# Tuning a minibinder against a bacterial DUF1330 protein

The target, a bacterial DUF1330 domain-containing protein: MKKKKAIVIISATFRPQGMHTPEFKEYSRRSNANGKAHGGKVLQKFKVLKNLGGGALPHMVMVVEYPSLEHAESTFNSKEYKAILPLRDAALSDVNILTTESINK

The starting design, a 74-residue helical minibinder: MPNMTPEERAERERELDREIAEVGNKLVDKGLIEKLKSIVVDYWMQDLDDASPEEVIEISEEFLEALKELLAKA

Backbone model:
């Protein structure tokens, strides 16, 4: 039986003082390396322009594919991910990491 | 310097980080947050996450120059 791949949708909002800082650079690079170590593949990154619904306005969205939901959960529960949370908090005011299941596949 | 040692690259990167922080802070102080954000997102989308140590320096130098250009026009 082939395991279902999991899609993780991540949105993030910069702190004004954090977006040009080495904390964001280090967080982004270490987060990427951690994701890859758990089998993650970044499918696409998006610059957010507007929220036409009028709600929260993240600055960035990325879509990441994992071999399974367990791989995705392992990524964000890992010691390495927990170690970079202070860097994330210094750079980003909001982060959503959403595991999803496609209903049209 | 295409043949930097790892220690020289680390020092160059720290220098760039300091300069980027200084210029970025001036842009924030001038209220240019949305333009700063646009530049940051553009450079993040150049695959900074997967860049080699040499490429990180090149990306950072281009980023710094873009920030300096914005500050000069302010």
């Amino acid at each position: 039986m082939k395991k279902k791949k999991a899609i993780v949708i991540i949105s993030a909002t910069f702190r004004p003082q954090g977006m040009h800082t080495p904390e964001f650079k280090e967080y982004s690079r270490r987060s990427n390396a951690n994701g890859k170590a758990h089998g993650g593949k970044v499918l696409q990154k998006f610059k957010v322009l507007k929220n036409l619904g009028g709600g929260a306005l993240p600055h960035m969205v990325m879509v990441v594919e994992y071999p399974s939901l367990e791989h995705a959960e392992s990524t964000f529960n890992s010691k390495e991910y927990k170690a970079i949370l202070p860097l994330r908090d210094a750079a980003l005011s909001d982060v959503n990491i959403l595991t999803t299941e496609s209903i049209n596949k | 310097m295409p043949n930097m040692t790892p220690e020289e690259r680390a020092e160059r990167e720290r220098e760039l980080d300091r300069e980027i922080a200084e210029v970025g802070n001036k842009l924030v102080d001038k209220g240019l947050i949305e333009k700063l954000k646009s530049i940051v997102v553009d450079y993040w989308m150049q695959d900074l996450d997967d860049a080699s140590p040499e490429e990180v320096i090149e990306i950072s130098e281009e980023f710094l120059e873009a920030l300096k250009e914005l500050l000069a026009k302010a």

The site on the target spans a loop (Pro16, Gln17, Met19, His20, Thr21), a helical stretch (Pro22, Phe24, Lys25, Ser28, Arg29, Asn32, Lys36) and strand residues (Phe14, Lys45, Lys47, His59, Met60). It mixes hydrophobic side chains with plenty of positive charge, and the binder meets it with its first two helices and the loop that follows them.

All structures and outcomes here are computed, so they are plausible predictions that no experiment has checked. Each step mutates the current lead, initially the starting design. Residues belong to the binder unless marked as the target's.

## 1. Asn25Glu

Asn25, on the first helix, hydrogen-bonds to target His20. What is Asn25Glu predicted to do to the interaction?

It loosens it. Glu25 only grazes the histidine, probably because the longer side chain puts its polar end in the wrong place.

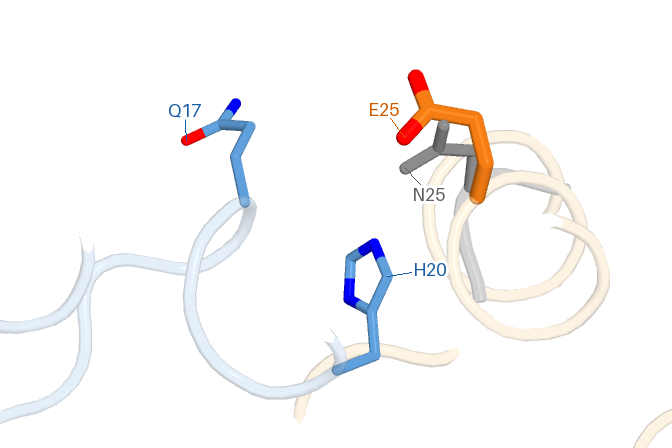
Asn25Glu near target Gln17 and His20, with the old side chain in gray, the new one in orange and target residues in blue. Dashes in these pictures mark polar contacts in a single prediction; the description keeps to bonds found in a majority of the models.

## 2. Met45Val

Met45, on the second helix, rests against target Lys45. Which is predicted to bind more tightly, Met45Val or the current lead?

They look equivalent, so the lead stays. Val45 packs against target Phe24 and Met60 and makes a backbone hydrogen bond to target Lys45. Meanwhile Trp44 trades target Phe24 for His20 and Thr21, a rearrangement with no apparent net gain.

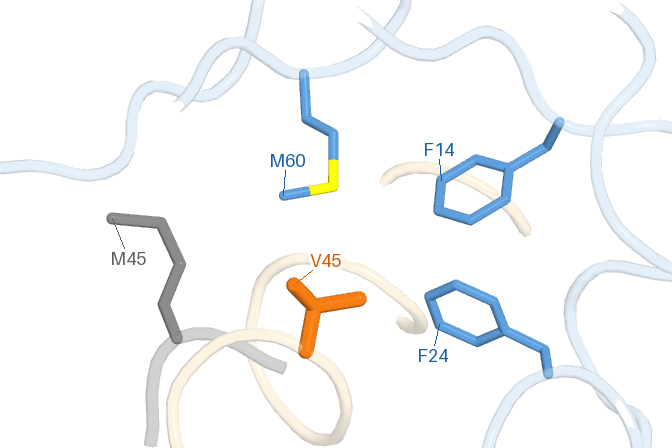
Met45Val with target Phe14, Phe24 and Met60, the old binder overlaid on the new pose.

## 3. Trp44Tyr

Trp44, on the second helix, lies against target Phe24. Is Trp44Tyr a stronger binder in the model?

No, it is predicted to be weaker. Tyr44 still reaches target Phe24 and adds target Lys25, but its smaller, more polar ring may fill the space less well.

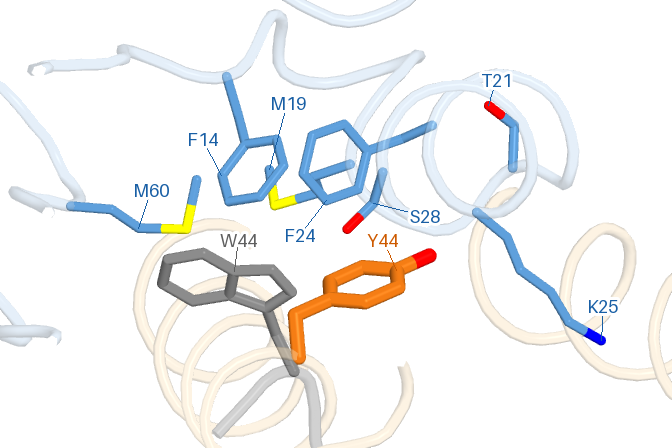
Trp44Tyr among target Phe14, Met19, Thr21, Phe24, Lys25, Ser28 and Met60.

## 4. Val56Asp

Val56, on the third helix, just brushes target Lys25 and Arg29. What does Val56Asp do to predicted affinity?

It reduces it. Asp56 finds no lasting partner despite the positive charges nearby, and Asp49 loses hydrogen bonds to target Ser28 and Asn32 while gaining one to Lys36. A charge here may unsettle the neighboring binder loop.

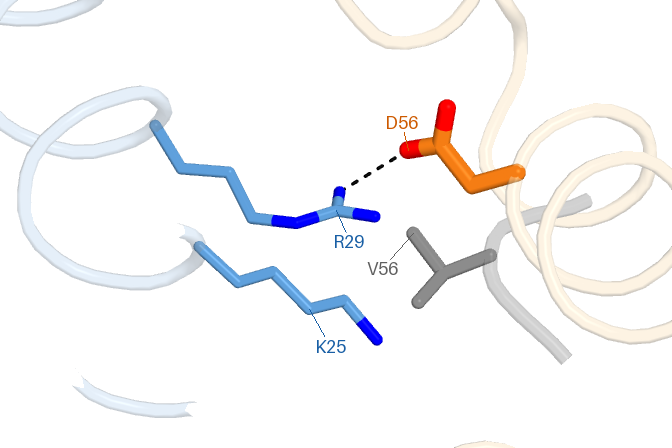
Val56Asp near target Lys25 and Arg29.

## 5. Ala51Tyr

Ala51, in the loop after the second helix, makes a backbone hydrogen bond to target Arg29. Would a colleague be right to expect poorer binding from Ala51Tyr?

Yes, the prediction agrees. Tyr51 has no stable hold on the target, and Asp49 leaves target Ser28 and Lys45 for Lys36. The bulky ring seems to shift the loop.

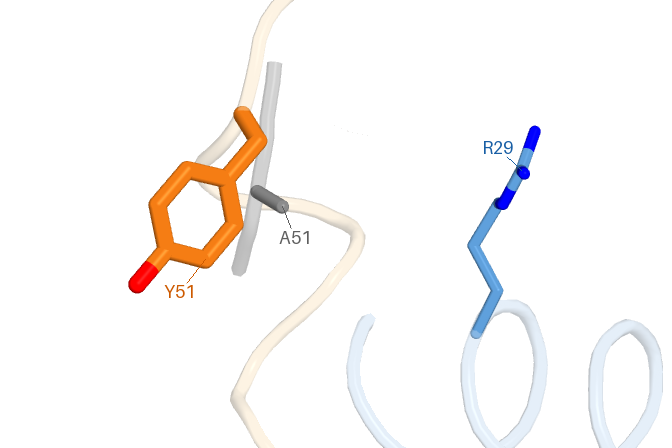
Ala51Tyr beside target Arg29.

## 6. Ala21Ser, Asp42Gln and Met45Trp

Ala21 lightly touches target His20, Asp42 forms a salt bridge with target Lys47, and Met45 rests on target Lys45. How do Ala21Ser, Asp42Gln and Met45Trp together affect the modelled interaction?

They weaken it. Ser21 remains marginal, Gln42 loses the salt bridge, and Trp45 spreads over target Phe24, Lys45 and Met60. Lost charge pairing or crowding could be responsible, but the mutations cannot be judged separately.

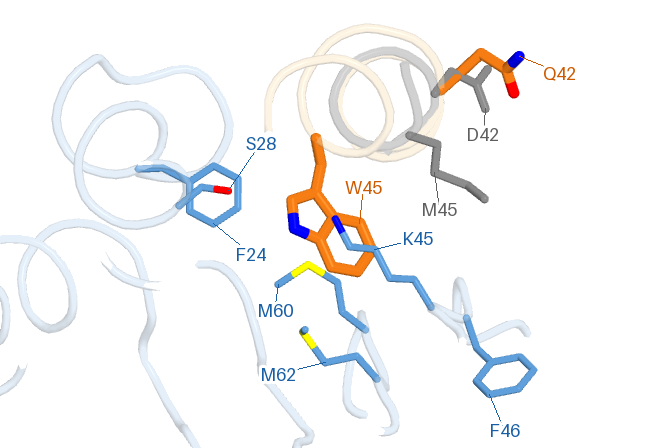
Met45Trp and Asp42Gln with target Phe24, Ser28, Lys45, Phe46, Met60 and Met62, the old binder overlaid on the new pose.

## 7. Val28Ser

Val28, on the first helix, skims target Pro16, Gln17 and His20. Does the model favor Val28Ser or the current lead for binding?

It favors the lead. Ser28 skims the same residues, so the contacts offer little explanation. Valine may provide useful nonpolar cover or support the binder's own fold.

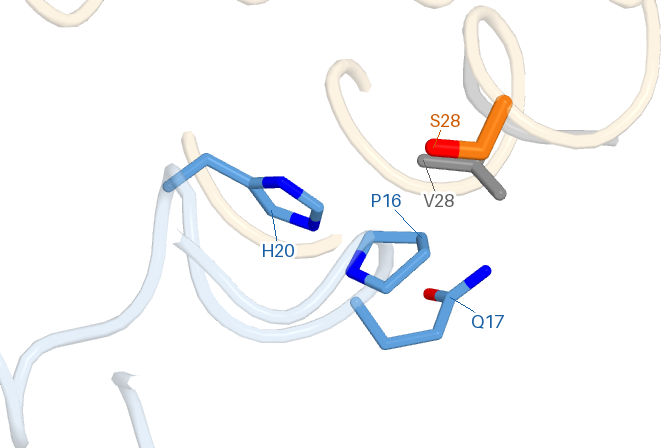
Val28Ser facing target Pro16, Gln17 and His20.

## 8. Ile33Phe, Asp47Ser and Leu48Gln

On the second helix, Ile33 packs against target Pro16, and Asp47 has no regular partner. Leu48 lies on target Lys25, its backbone bonded to target Arg29. Do Ile33Phe, Asp47Ser and Leu48Gln make a stronger predicted binder?

No, a weaker one. Phe33 adds target Met19 and Ser47 stays unengaged. Gln48 swaps the leucine's contacts for a hydrogen bond to target Ser28, while Asp49 loses its bonds to target Ser28 and Asn32. Disruption at this end of the helix is a plausible cause, though no mutation is isolated.

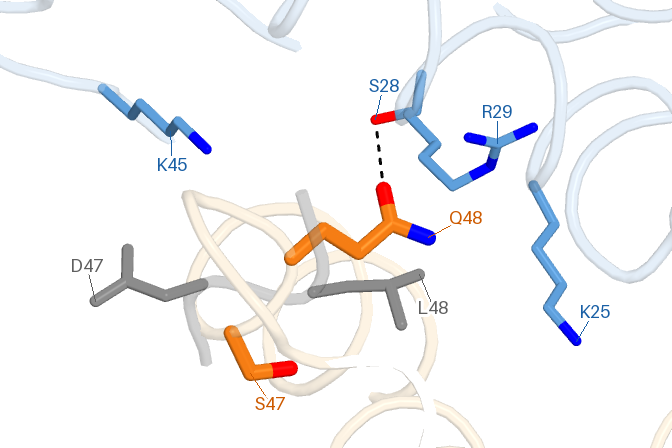
Leu48Gln and Asp47Ser near target Lys25, Ser28, Arg29 and Lys45.

## 9. Met1Ser, Val41Ile and Met45Val

Met1 makes no sustained target contact, Val41 packs against target Lys47 and Met60, and Met45 rests on target Lys45. What happens to predicted affinity with Met1Ser, Val41Ile and Met45Val?

It rises, and this variant becomes the current lead. Ser1 stays free, Ile41 reaches target Phe14, and Val45 settles on target Phe24 and Met60. Trp44 gains target His20 and Thr21, although Asp42 loses its salt bridge. Met45Val alone was neutral, so better hydrophobic packing with Ile41 is a reasonable but unproven explanation.

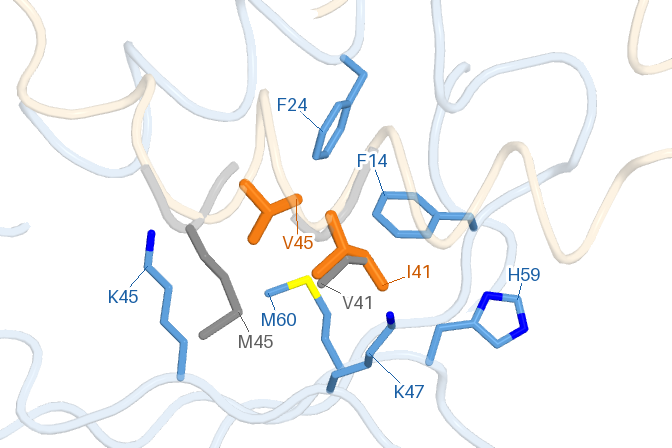
Met45Val and Val41Ile with target Phe14, Phe24, Lys45, Lys47, His59 and Met60, the old binder overlaid on the new pose.

## 10. Leu48Thr, Asp49Asn and Ala51Arg

Leu48 packs against target Lys25 and Arg29, Asp49 engages target Ser28, Asn32 and Lys45, and Ala51 bonds to target Arg29 through the backbone. Should we expect poorer binding from Leu48Thr, Asp49Asn and Ala51Arg together?

Yes, predicted binding is far poorer. Thr48 and Arg51 disengage, and Asn49 hydrogen-bonds to target Arg29 and Asn32 but cannot form the salt bridge. Removing an acid and adding a base probably suits this positive surface badly, and the lost leucine packing may compound it.

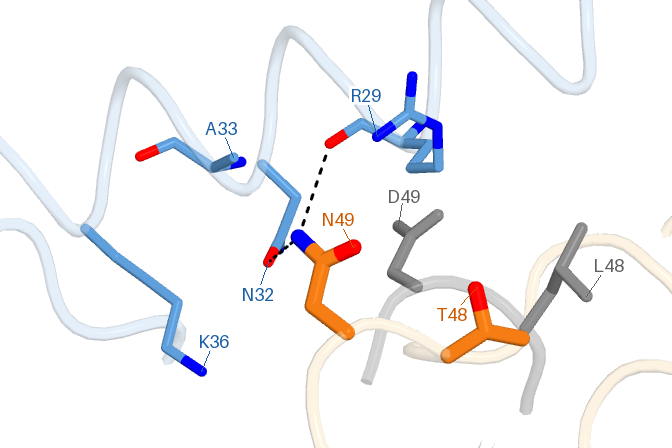
Asp49Asn and Leu48Thr near target Arg29, Asn32, Ala33 and Lys36, the old binder overlaid on the new pose.

## 11. Trp44Tyr

In the current lead, Trp44 nestles among target His20, Thr21, Phe24 and Lys25. What does Trp44Tyr do to the modelled interaction now?

It loosens it greatly. Of those partners, Tyr44 keeps only target Lys25. Tryptophan's broad double ring appears to bridge the target's loop and helix in a way tyrosine cannot.

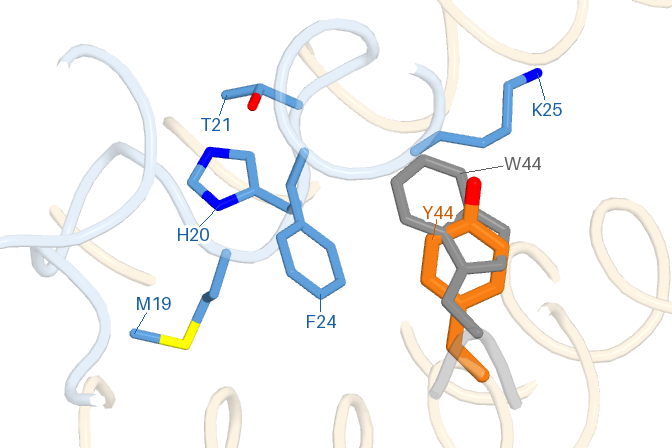
Trp44Tyr among target Met19, His20, Thr21, Phe24 and Lys25.

## 12. Ile33Thr

Ile33 sits against target Pro16. Which should bind more tightly according to the model, Ile33Thr or the current lead?

Neither stands out, and the lead is kept. Thr33 still packs against the proline, suggesting that a smaller branched side chain is enough here.

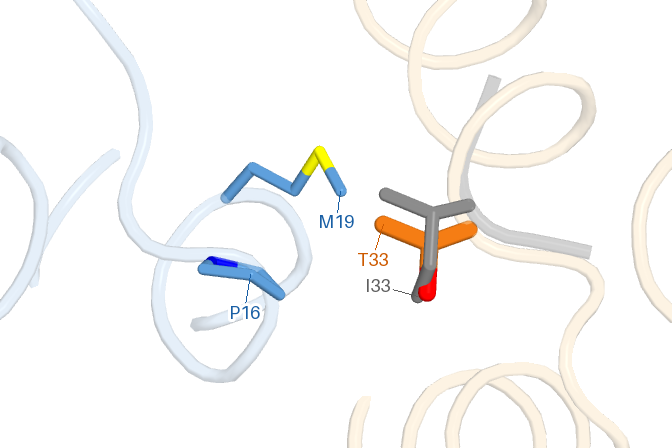
Ile33Thr beside target Pro16 and Met19.

## 13. Asn25Asp

Asn25 now holds target His20 through both side-chain and backbone hydrogen bonds. Is Asn25Asp predicted to be a stronger binder?

No, it is about equal and is not carried forward. Asp25 preserves that bonding. Alongside the glutamate result in step 1, on an earlier lead, this suggests that length matters more than charge.

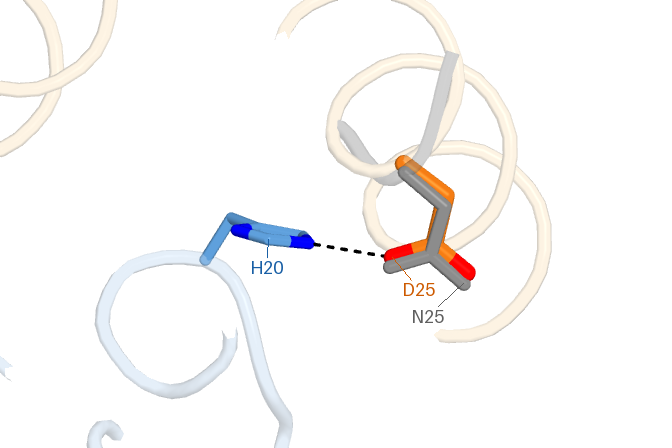
Asn25Asp beside target His20.

## 14. Lys37Ala

Lys37, on the second helix, packs against target Phe14, Met19 and His59. How does Lys37Ala change predicted affinity?

It raises it, giving a new lead. Ala37 keeps the same partners, while Val28 gains target Pro16 and Val40 gains target Phe24. Some backbone bonds to target Arg29 and Asn32 disappear. Removing a long, positive side chain probably lets the helix sit more snugly on this basic target.

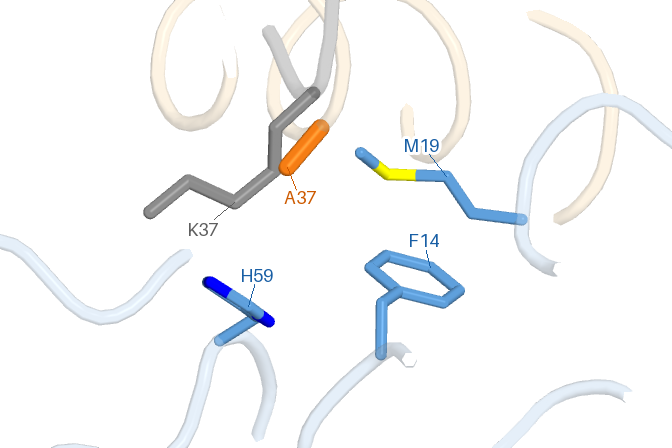
Lys37Ala against target Phe14, Met19 and His59.

## 15. Leu36Met, Ile41Ser and Asp50Ser

Leu36 touches target Met19 and His20; Ile41 touches target Phe14, Lys47, His59 and Met60; and Asp50 pairs with target Lys36. Is it fair to expect poorer binding from Leu36Met, Ile41Ser and Asp50Ser?

No, predicted binding is comparable, and the lead stands. Met36 keeps the leucine's partners, Ser41 retains only target Lys47, and Ser50 hydrogen-bonds to target Lys36. New contacts elsewhere, including a salt bridge from Asp47 to target Lys45, may offset the lost packing.

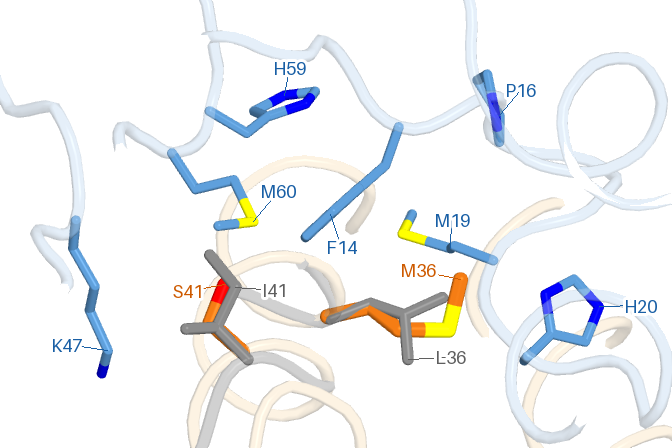
Ile41Ser and Leu36Met with target Phe14, Pro16, Met19, His20, Lys47, His59 and Met60.

## 16. Val56Leu

Val56 now only grazes target Arg29. What effect does Val56Leu have on the modelled interaction?

Nothing notable, so valine stays. Leu56 makes no lasting target contact, and salt bridges elsewhere reshuffle. Given the aspartate in step 4, this position may simply prefer a nonpolar residue.

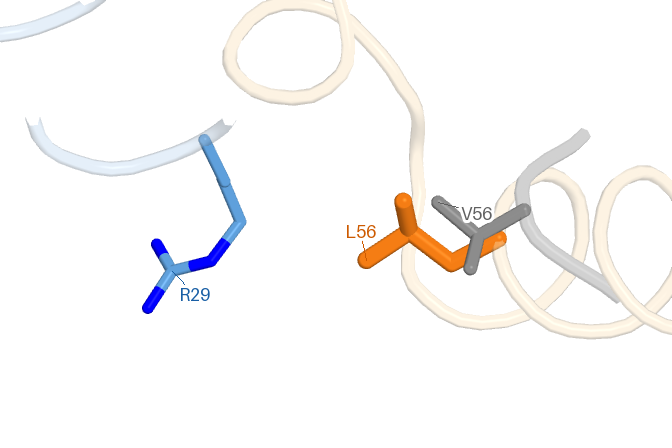
Val56Leu near target Arg29.

## 17. Ala21Val

Ala21, on the first helix, is only just in reach of target His20. Which is the tighter predicted binder, Ala21Val or the current lead?

Ala21Val is, and it becomes the lead. Val21 packs against target Thr21, its extra methyl groups probably filling a gap that alanine left open.

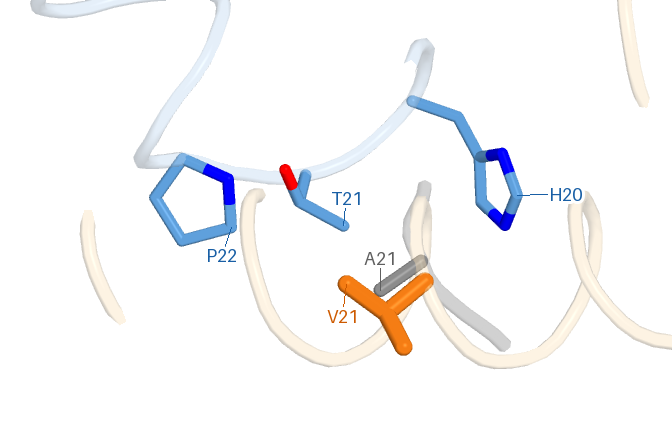
Ala21Val beside target His20, Thr21 and Pro22.

## The resulting design

The best design overall: SPNMTPEERAERERELDREIVEVGNKLVDKGLIEKLASIVIDYWVQDLDDASPEEVIEISEEFLEALKELLAKA

It carries Met1Ser, Ala21Val, Lys37Ala, Val41Ile and Met45Val. It is predicted to bind far better than the starting design, with a confidently modelled interface.

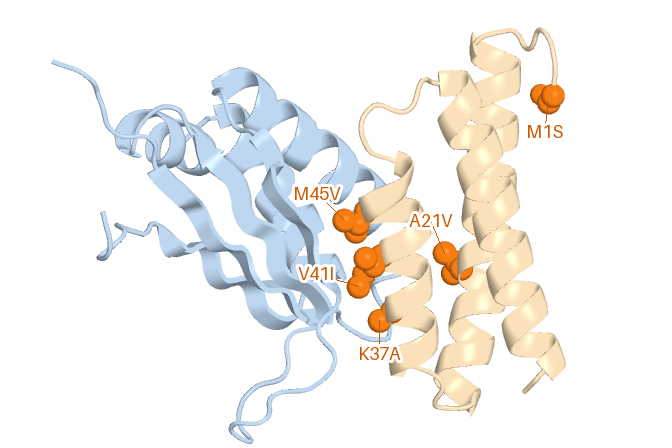
The final complex, with the target in pale blue, the binder in pale orange and side chains that differ from the start as orange spheres.

## What this target wants

The predictions favor a hydrophobic face on the binder's second helix, centered on Trp44 against target His20, Thr21, Phe24 and Lys25. Val40, Ile41 and Val45 cover the patch formed by target Phe14, Phe24 and Met60, though serine at 41 is tolerated alongside other mutations. Position 37 does better with alanine than lysine, and position 33 accepts isoleucine or threonine.

On the first helix, the predictions favor valine at 21 and 28, and a short hydrogen-bonding side chain, asparagine or aspartate, at 25 for target His20. Around this core, acids meet the target's positive charges: Glu13 and Asp17 pair with target Lys25, Asp42 with target Lys47, Asp49 with target Lys45, and Asp50 with target Lys36.

The model disfavors tyrosine at 44 or 51, glutamate at 25, serine at 28 and aspartate at 56. Combinations that replace Leu48 with a polar residue also fare poorly, especially the one that makes the adjoining loop more positive.